# A nanobody against an MnmA-like C-terminal domain

The target was a tRNA-specific 2-thiouridylase MnmA-like C-terminal domain-containing protein from an unclassified Gemmatimonadota bacterium, and the sequence used may be just one domain of it.

Target sequence: MVVGRGAELFGHELSLTEVNWLADPLAPGDAVWVQCRYRARAVPGTIAAQADGRIALRLAEPVRAITPGQSGVLYDADDRLLGGGVIA

Starting nanobody (VHH, 118 residues): QVQLVESGGGLVQAGGSLRLSCAASRSFSSINTVGWYRQAPGKQRELVADITRDGITFYADSVKGRFTIARDNAKNTAYLQMNSLKPEDTAVYYCNAINRKDLTTQLWGQGTQVTVSS

Folding the sequences together gives this model.
Amino acid sequence: MVVGRGAELFGHELSLTEVNWLADPLAPGDAVWVQCRYRARAVPGTIAAQADGRIALRLAEPVRAITPGQSGVLYDADDRLLGGGVIA
Amino acid sequence: QVQLVESGGGLVQAGGSLRLSCAASRSFSSINTVGWYRQAPGKQRELVADITRDGITFYADSVKGRFTIARDNAKNTAYLQMNSLKPEDTAVYYCNAINRKDLTTQLWGQGTQVTVSS
């Protein structure tokens, strides 16, 4: 395992699989807030790419301790739940 | 209000190079992140590369090693150097900037066509 530098490895990229949208899906370039850990605040980001039930997110702040296999939950700016997926 | 002015697109043969520029009408101090998305015919738009004000870069896997993004804050300009171009890089390229204070408010350029012939 290669231990990287903080922001480079811990934060600015997140992918979700098996994404389930509760409303119309967001599009690449759209803003979103994603919660990656239980009881953590949602982090702002943008949709970098989207295909086949998967989304790639570019996060505006680094997020540490991203755990593949757990849920990522998506919110809008008003804290409305938009959907979620499995952290890849 | 910041506006983005794009340049540098065009027609190029496979294996060739292009350099895209994205100049802000005001200081980059209001810009956290600047980069490019691209949209090919029949596909959704995708992030190609971006760079934060602190110099943290991102590249899509499909362009790593071939494209280089740079940011000149003194000139309020970002550059995308595109080398070893392939026909699958053909798309409209859109400059995108994210506001420093509201990390989700975005500005978009009008797009520039890049066409790579085989």

The site spanned strands and loops, including target E13, P28 to A31, W33, A48, R58 and A60. The nanobody initially met it through CDR2, CDR3 and several framework residues. Numbering is sequential along each chain, without an antibody numbering scheme.

All structures and binding effects described here were computed, not measured. Each mutant was built on the baseline, the best design up to that point, and compared with it.

## CDR2 and position 103 of CDR3

According to the structural model, replacing F with M at position 58 in CDR2 left binding about the same. Methionine lay against target E13 and R58 as phenylalanine had, suggesting that either large nonpolar side chain could cover their aliphatic stems. The pose shifted and picked up contacts elsewhere, but the baseline kept F58.

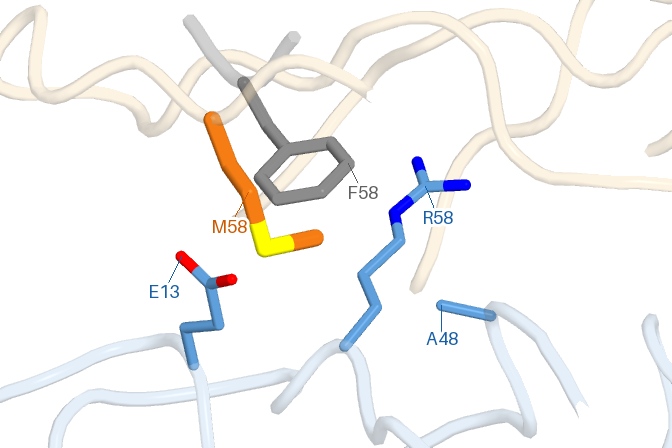
F to M at position 58 near target E13, A48 and R58, with the old side chain gray, the new one orange and target residues blue. Only one of the repeated predictions is pictured each time, with dashes for its possible hydrogen bonds; some don't hold up in repeat predictions, and the text doesn't count them.

When it came to L to E at position 103 in CDR3, predicted binding got far worse. Leucine had rested on target A60, and the mutant could not be placed reliably. A charge may have been poorly tolerated on this nonpolar spot, which also neighbored the target's acidic E61.

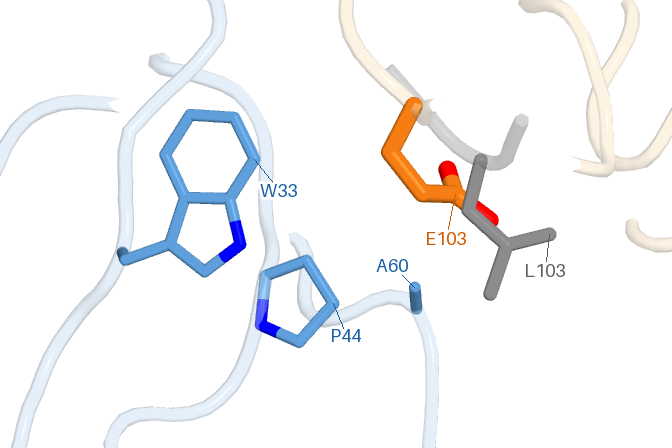
L to E at position 103, with target W33, P44 and A60.

With I to S at position 56 in CDR2, modelled binding was stronger than for the baseline. Isoleucine had only grazed target H12 and R58. Serine settled against H12 and hydrogen-bonded to R58 through both backbone and side chain, while binder T52 and D54 also engaged H12. A small polar residue apparently let the loop sit closer to these polar groups. This mutant became the baseline.

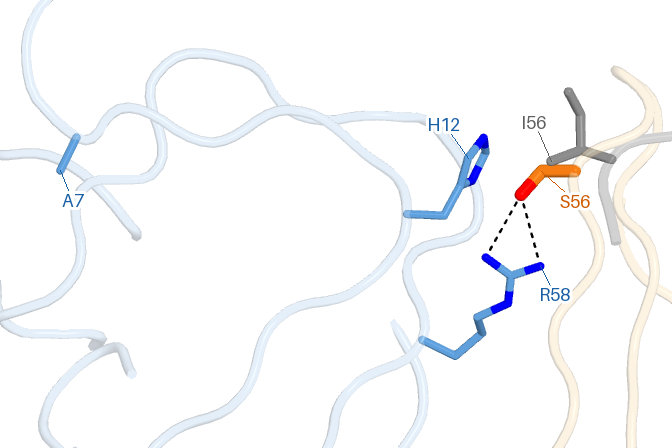
I to S at position 56, with target A7, H12 and R58.

The mutant combining T to I at position 52, D to Y at position 54 and L to V at position 103 was predicted to bind worse. I52 still touched target H12, but Y54 gave up aspartate's hydrogen bond to it, and binder S56 lost its H12 packing and side-chain bond to target R58. V103 met target W33 and P44, whereas leucine had reached P44, A60 and E61. The loosened polar network may have mattered, though no single replacement could be blamed.

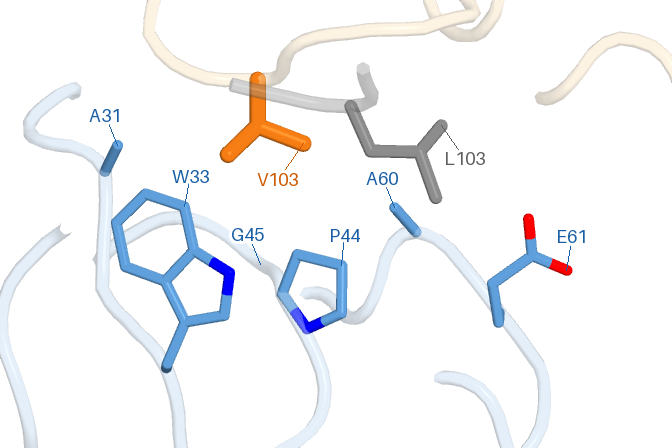
L to V at position 103, with target A31, W33, P44, G45, A60 and E61.

In the model, F to D at position 58 decreased binding sharply, leaving no dependable pose. Aspartate might have paired with target R58, but it removed the ring's nonpolar surface and put a negative charge where phenylalanine had touched target E13. Since methionine was tolerated, uncharged bulk seemed to be what this position needed.

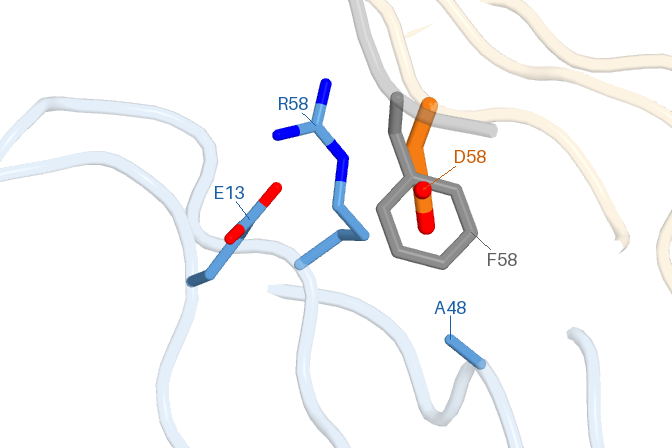
F to D at position 58, with target E13, A48 and R58.

## Along CDR3 and its neighbors

For Q to K at position 106 in CDR3, computed binding got worse. Glutamine had hydrogen-bonded to the backbone of target G29, and lysine traded this for packing and a salt bridge with target D30. Despite some new contacts elsewhere, framework L47 lost its backbone hydrogen bond to target A48. The ion pair apparently did not repay the losses.

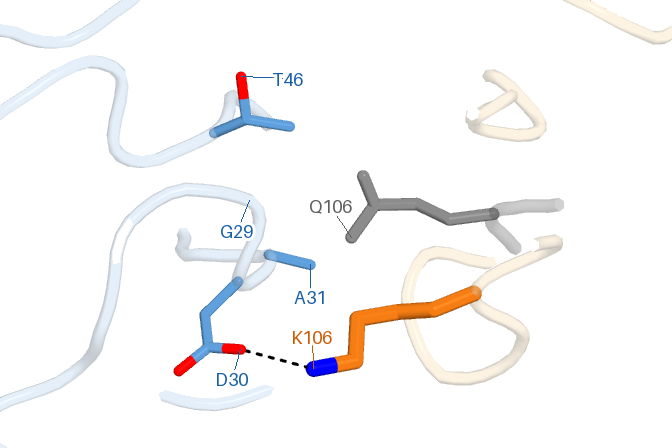
Q to K at position 106, with target G29, D30, A31 and T46.

With N to R at position 32 in CDR1, S to I at position 56 and I to D at position 98 in CDR3, predicted binding was far weaker, and no convincing pose emerged. N32 and I98 had only brushed target A60 and T46, respectively. Restoring I56 undid an earlier gain, and new charges at those close approaches may have added to the cost, but the effects could not be separated.

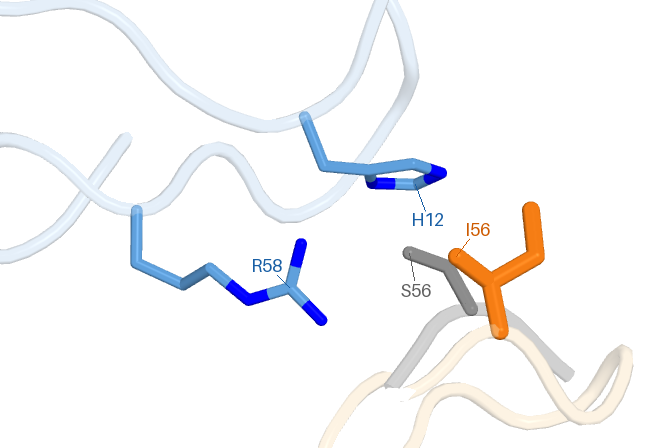
S to I at position 56, with the mutant laid onto the earlier design's pose beside target H12 and R58.

The mutant with N to S at position 99 in CDR3 was predicted to bind better and became the baseline. Neither residue touched the target consistently, although binder N32 gained a hydrogen bond to the backbone of target A60. The effect was presumably indirect, perhaps through loop shape.

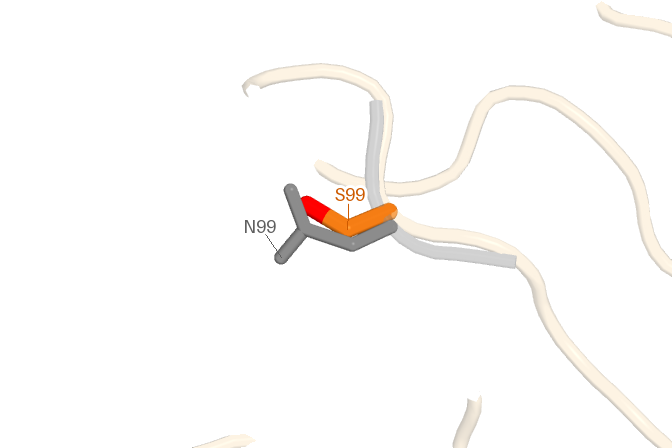
N to S at position 99, with no target residue close enough to be drawn.

According to the model, Q to I at position 106 decreased binding. Isoleucine lay against target D30 and A31, but the hydrogen bond to the G29 backbone was gone. Lysine had lost the same bond, suggesting that glutamine's amide suited this stretch of backbone better than charge or nonpolar packing did.

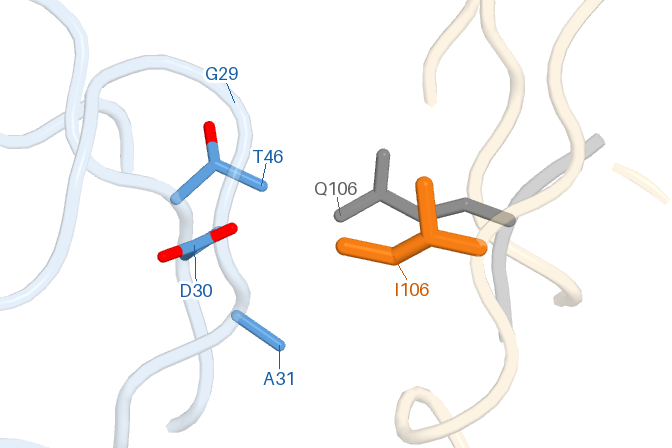
Q to I at position 106, with target G29, D30, A31 and T46.

As for T to G at position 105 in CDR3, predicted binding got worse. Neither residue held a lasting target contact, but binder L103 came away from target A60 and E61. Glycine may have made the loop too flexible to hold that neighbor in place.

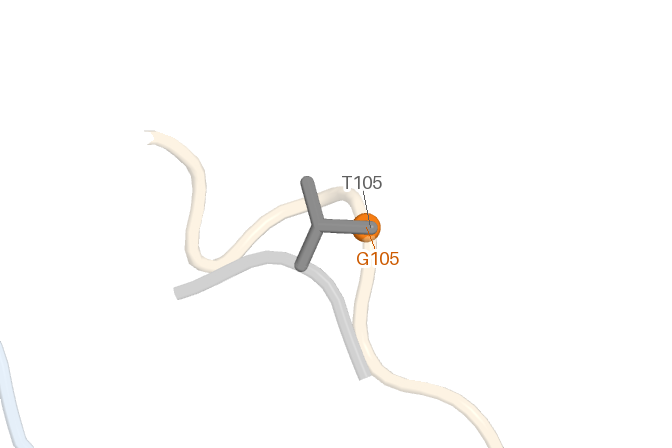
T to G at position 105, with no target residue close enough to be drawn.

With T to N at position 104 in CDR3, modelled binding was weaker than for the baseline. Threonine had fitted against target W33 and P44, while asparagine only skimmed W33 and A77. Threonine's methyl group probably suited the tryptophan and proline rings better than a polar amide did.

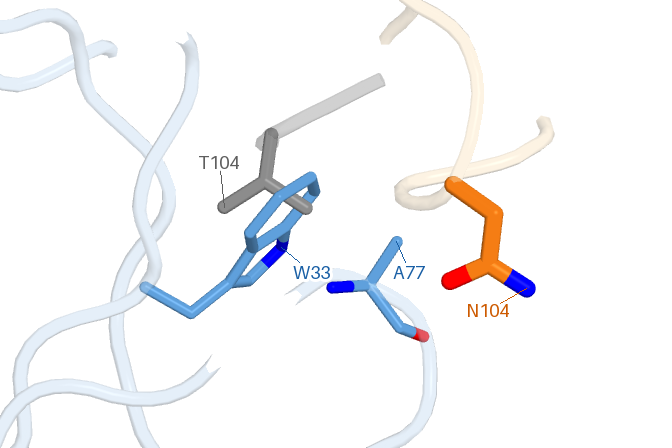
T to N at position 104, with the old binder laid onto the new pose beside target W33 and A77.

## CDR1 and CDR3 around the target's W33, P44 and A60

The mutant carrying T to L at position 33 in CDR1, I to V at position 98 and D to W at position 102 in CDR3 was predicted to bind better. L33 reached target R58 and A60, where threonine had made no stable contact. V98 lightly touched target P44, T46 and A60, and position 102 had no regular partner before or after. Framework Y37 gained contacts with target P28 and T46, while binder N32, L47 and S56 each lost a hydrogen bond. Leucine's packing was a plausible contributor, but was never tested alone. All three replacements entered the baseline.

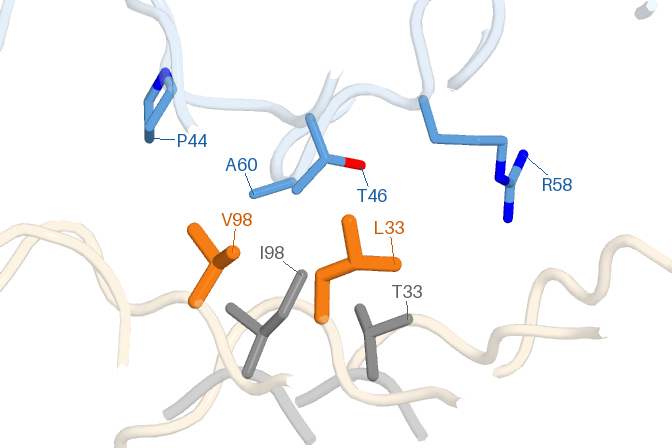
T to L at position 33 and I to V at position 98, with target P44, T46, R58 and A60.

In the model, L to G at position 103 decreased binding greatly. In this baseline leucine only grazed target A77, and glycine made no lasting contact. However, binder R100 lost its packing against target W33 and P44 and its hydrogen bond to the A42 backbone. Leucine probably supported the loop shape that presented R100.

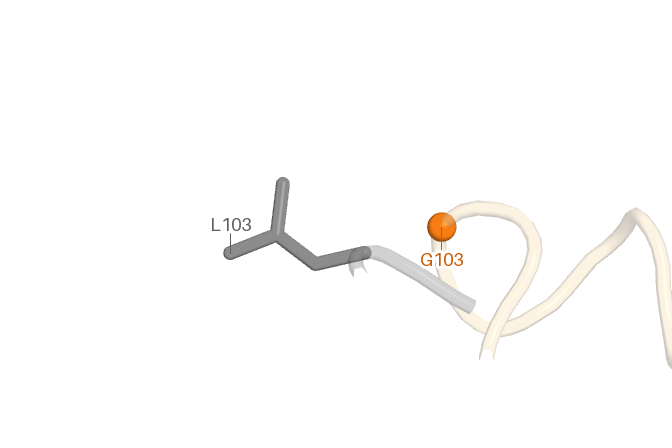
L to G at position 103, with no target residue close enough to be drawn.

When it came to R to Y at position 100 in CDR3, computed binding got worse. Arginine had stretched across target W33, R41, P44 and E61, bonding to the A42 backbone and forming a salt bridge with E61. Tyrosine kept only the packing on P44 and E61, and binder T105 lost its hydrogen bond to W33. Arginine's reach and polar interactions seemed to outweigh the like charge of nearby R41.

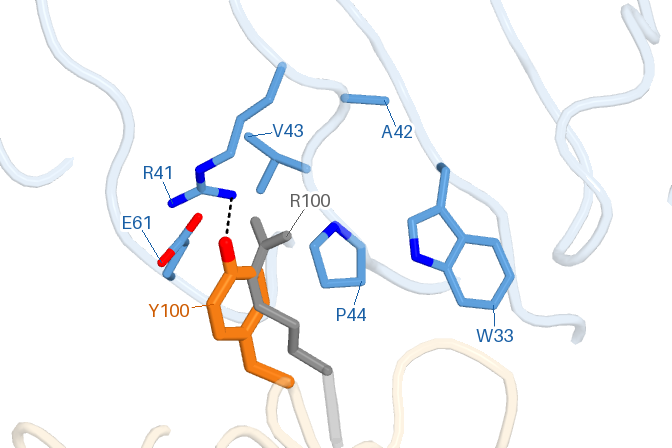
R to Y at position 100, with target W33, R41, A42, V43, P44 and E61.

With T to E at position 105, predicted binding was far weaker than for the baseline. Threonine by now nestled against target A31 and W33 and hydrogen-bonded to W33. Glutamate kept none of this, and binder R100 also left W33. A long, charged side chain seemed a poor fit for this largely nonpolar patch.

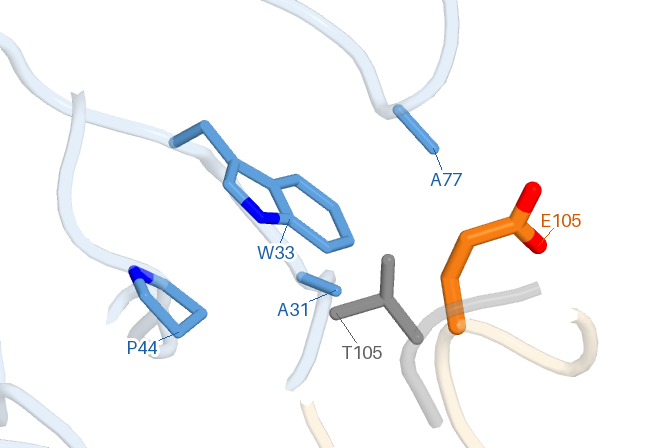
T to E at position 105, with target A31, W33, P44 and A77.

The mutant with V to T at position 98 was predicted to bind far worse. Light contacts with target P44, T46 and A60 became light contacts with G45 and T46, and binder T105 lost its bond to target W33. The two side chains have similar shapes, so the added polarity may have unsettled CDR3, though these small contact changes did not fully explain so large a drop.

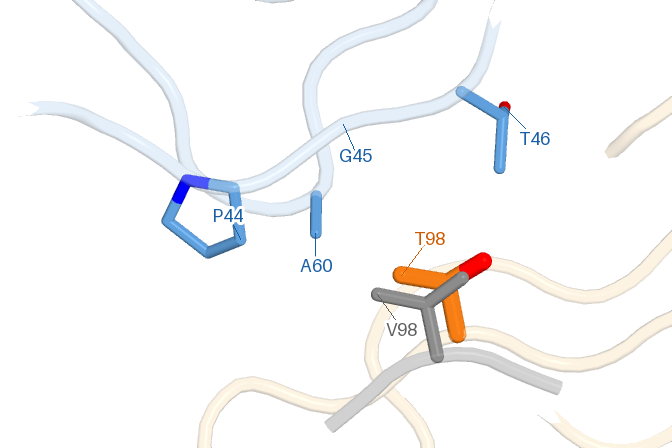
V to T at position 98, with target P44, G45, T46 and A60.

## The interface as a whole

The best design carried five replacements: T to L at position 33, I to S at 56, I to V at 98, N to S at 99 and D to W at 102. It was predicted to bind far better than the starting nanobody, with moderate confidence in the modelled interface.

Final sequence: QVQLVESGGGLVQAGGSLRLSCAASRSFSSINLVGWYRQAPGKQRELVADITRDGSTFYADSVKGRFTIARDNAKNTAYLQMNSLKPEDTAVYYCNAVSRKWLTTQLWGQGTQVTVSS

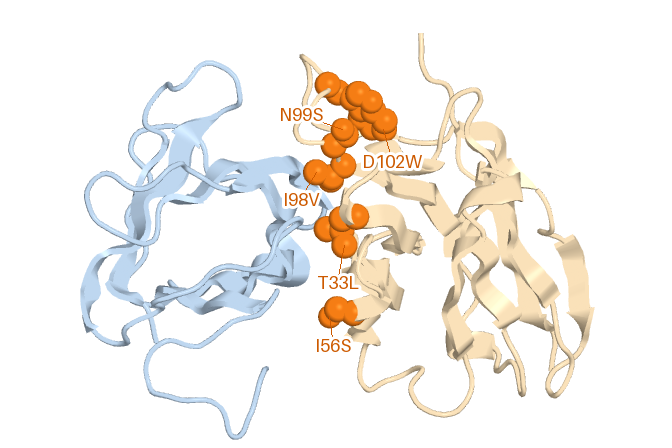
The whole final complex, with the target pale blue, the binder pale orange and side chains that differ from the start as orange spheres.

Around target H12 and R58, the predictions favored a small polar residue at binder position 56 and uncharged bulk at 58. Binder T52 and D54 also met H12, D50 formed a salt bridge with R58, and L33 covered R58 and A60, though none of these was tested alone. Framework Y37, R45, L47 and W108, never varied, held target P28 to D30 and T46 to A48.

In CDR3, the predictions favored arginine at 100 to span target W33 to E61, threonine at 105 against W33, and glutamine at 106 for the G29 backbone. They also favored nonpolar residues at 98 and 103, serine at 99 and threonine at 104, probably in part to shape the loop. They argued against acidic residues at 58, 103 and 105, glycine at 103 and 105, added polarity at 98, and trading glutamine's hydrogen bond at 106 for a salt bridge or nonpolar packing.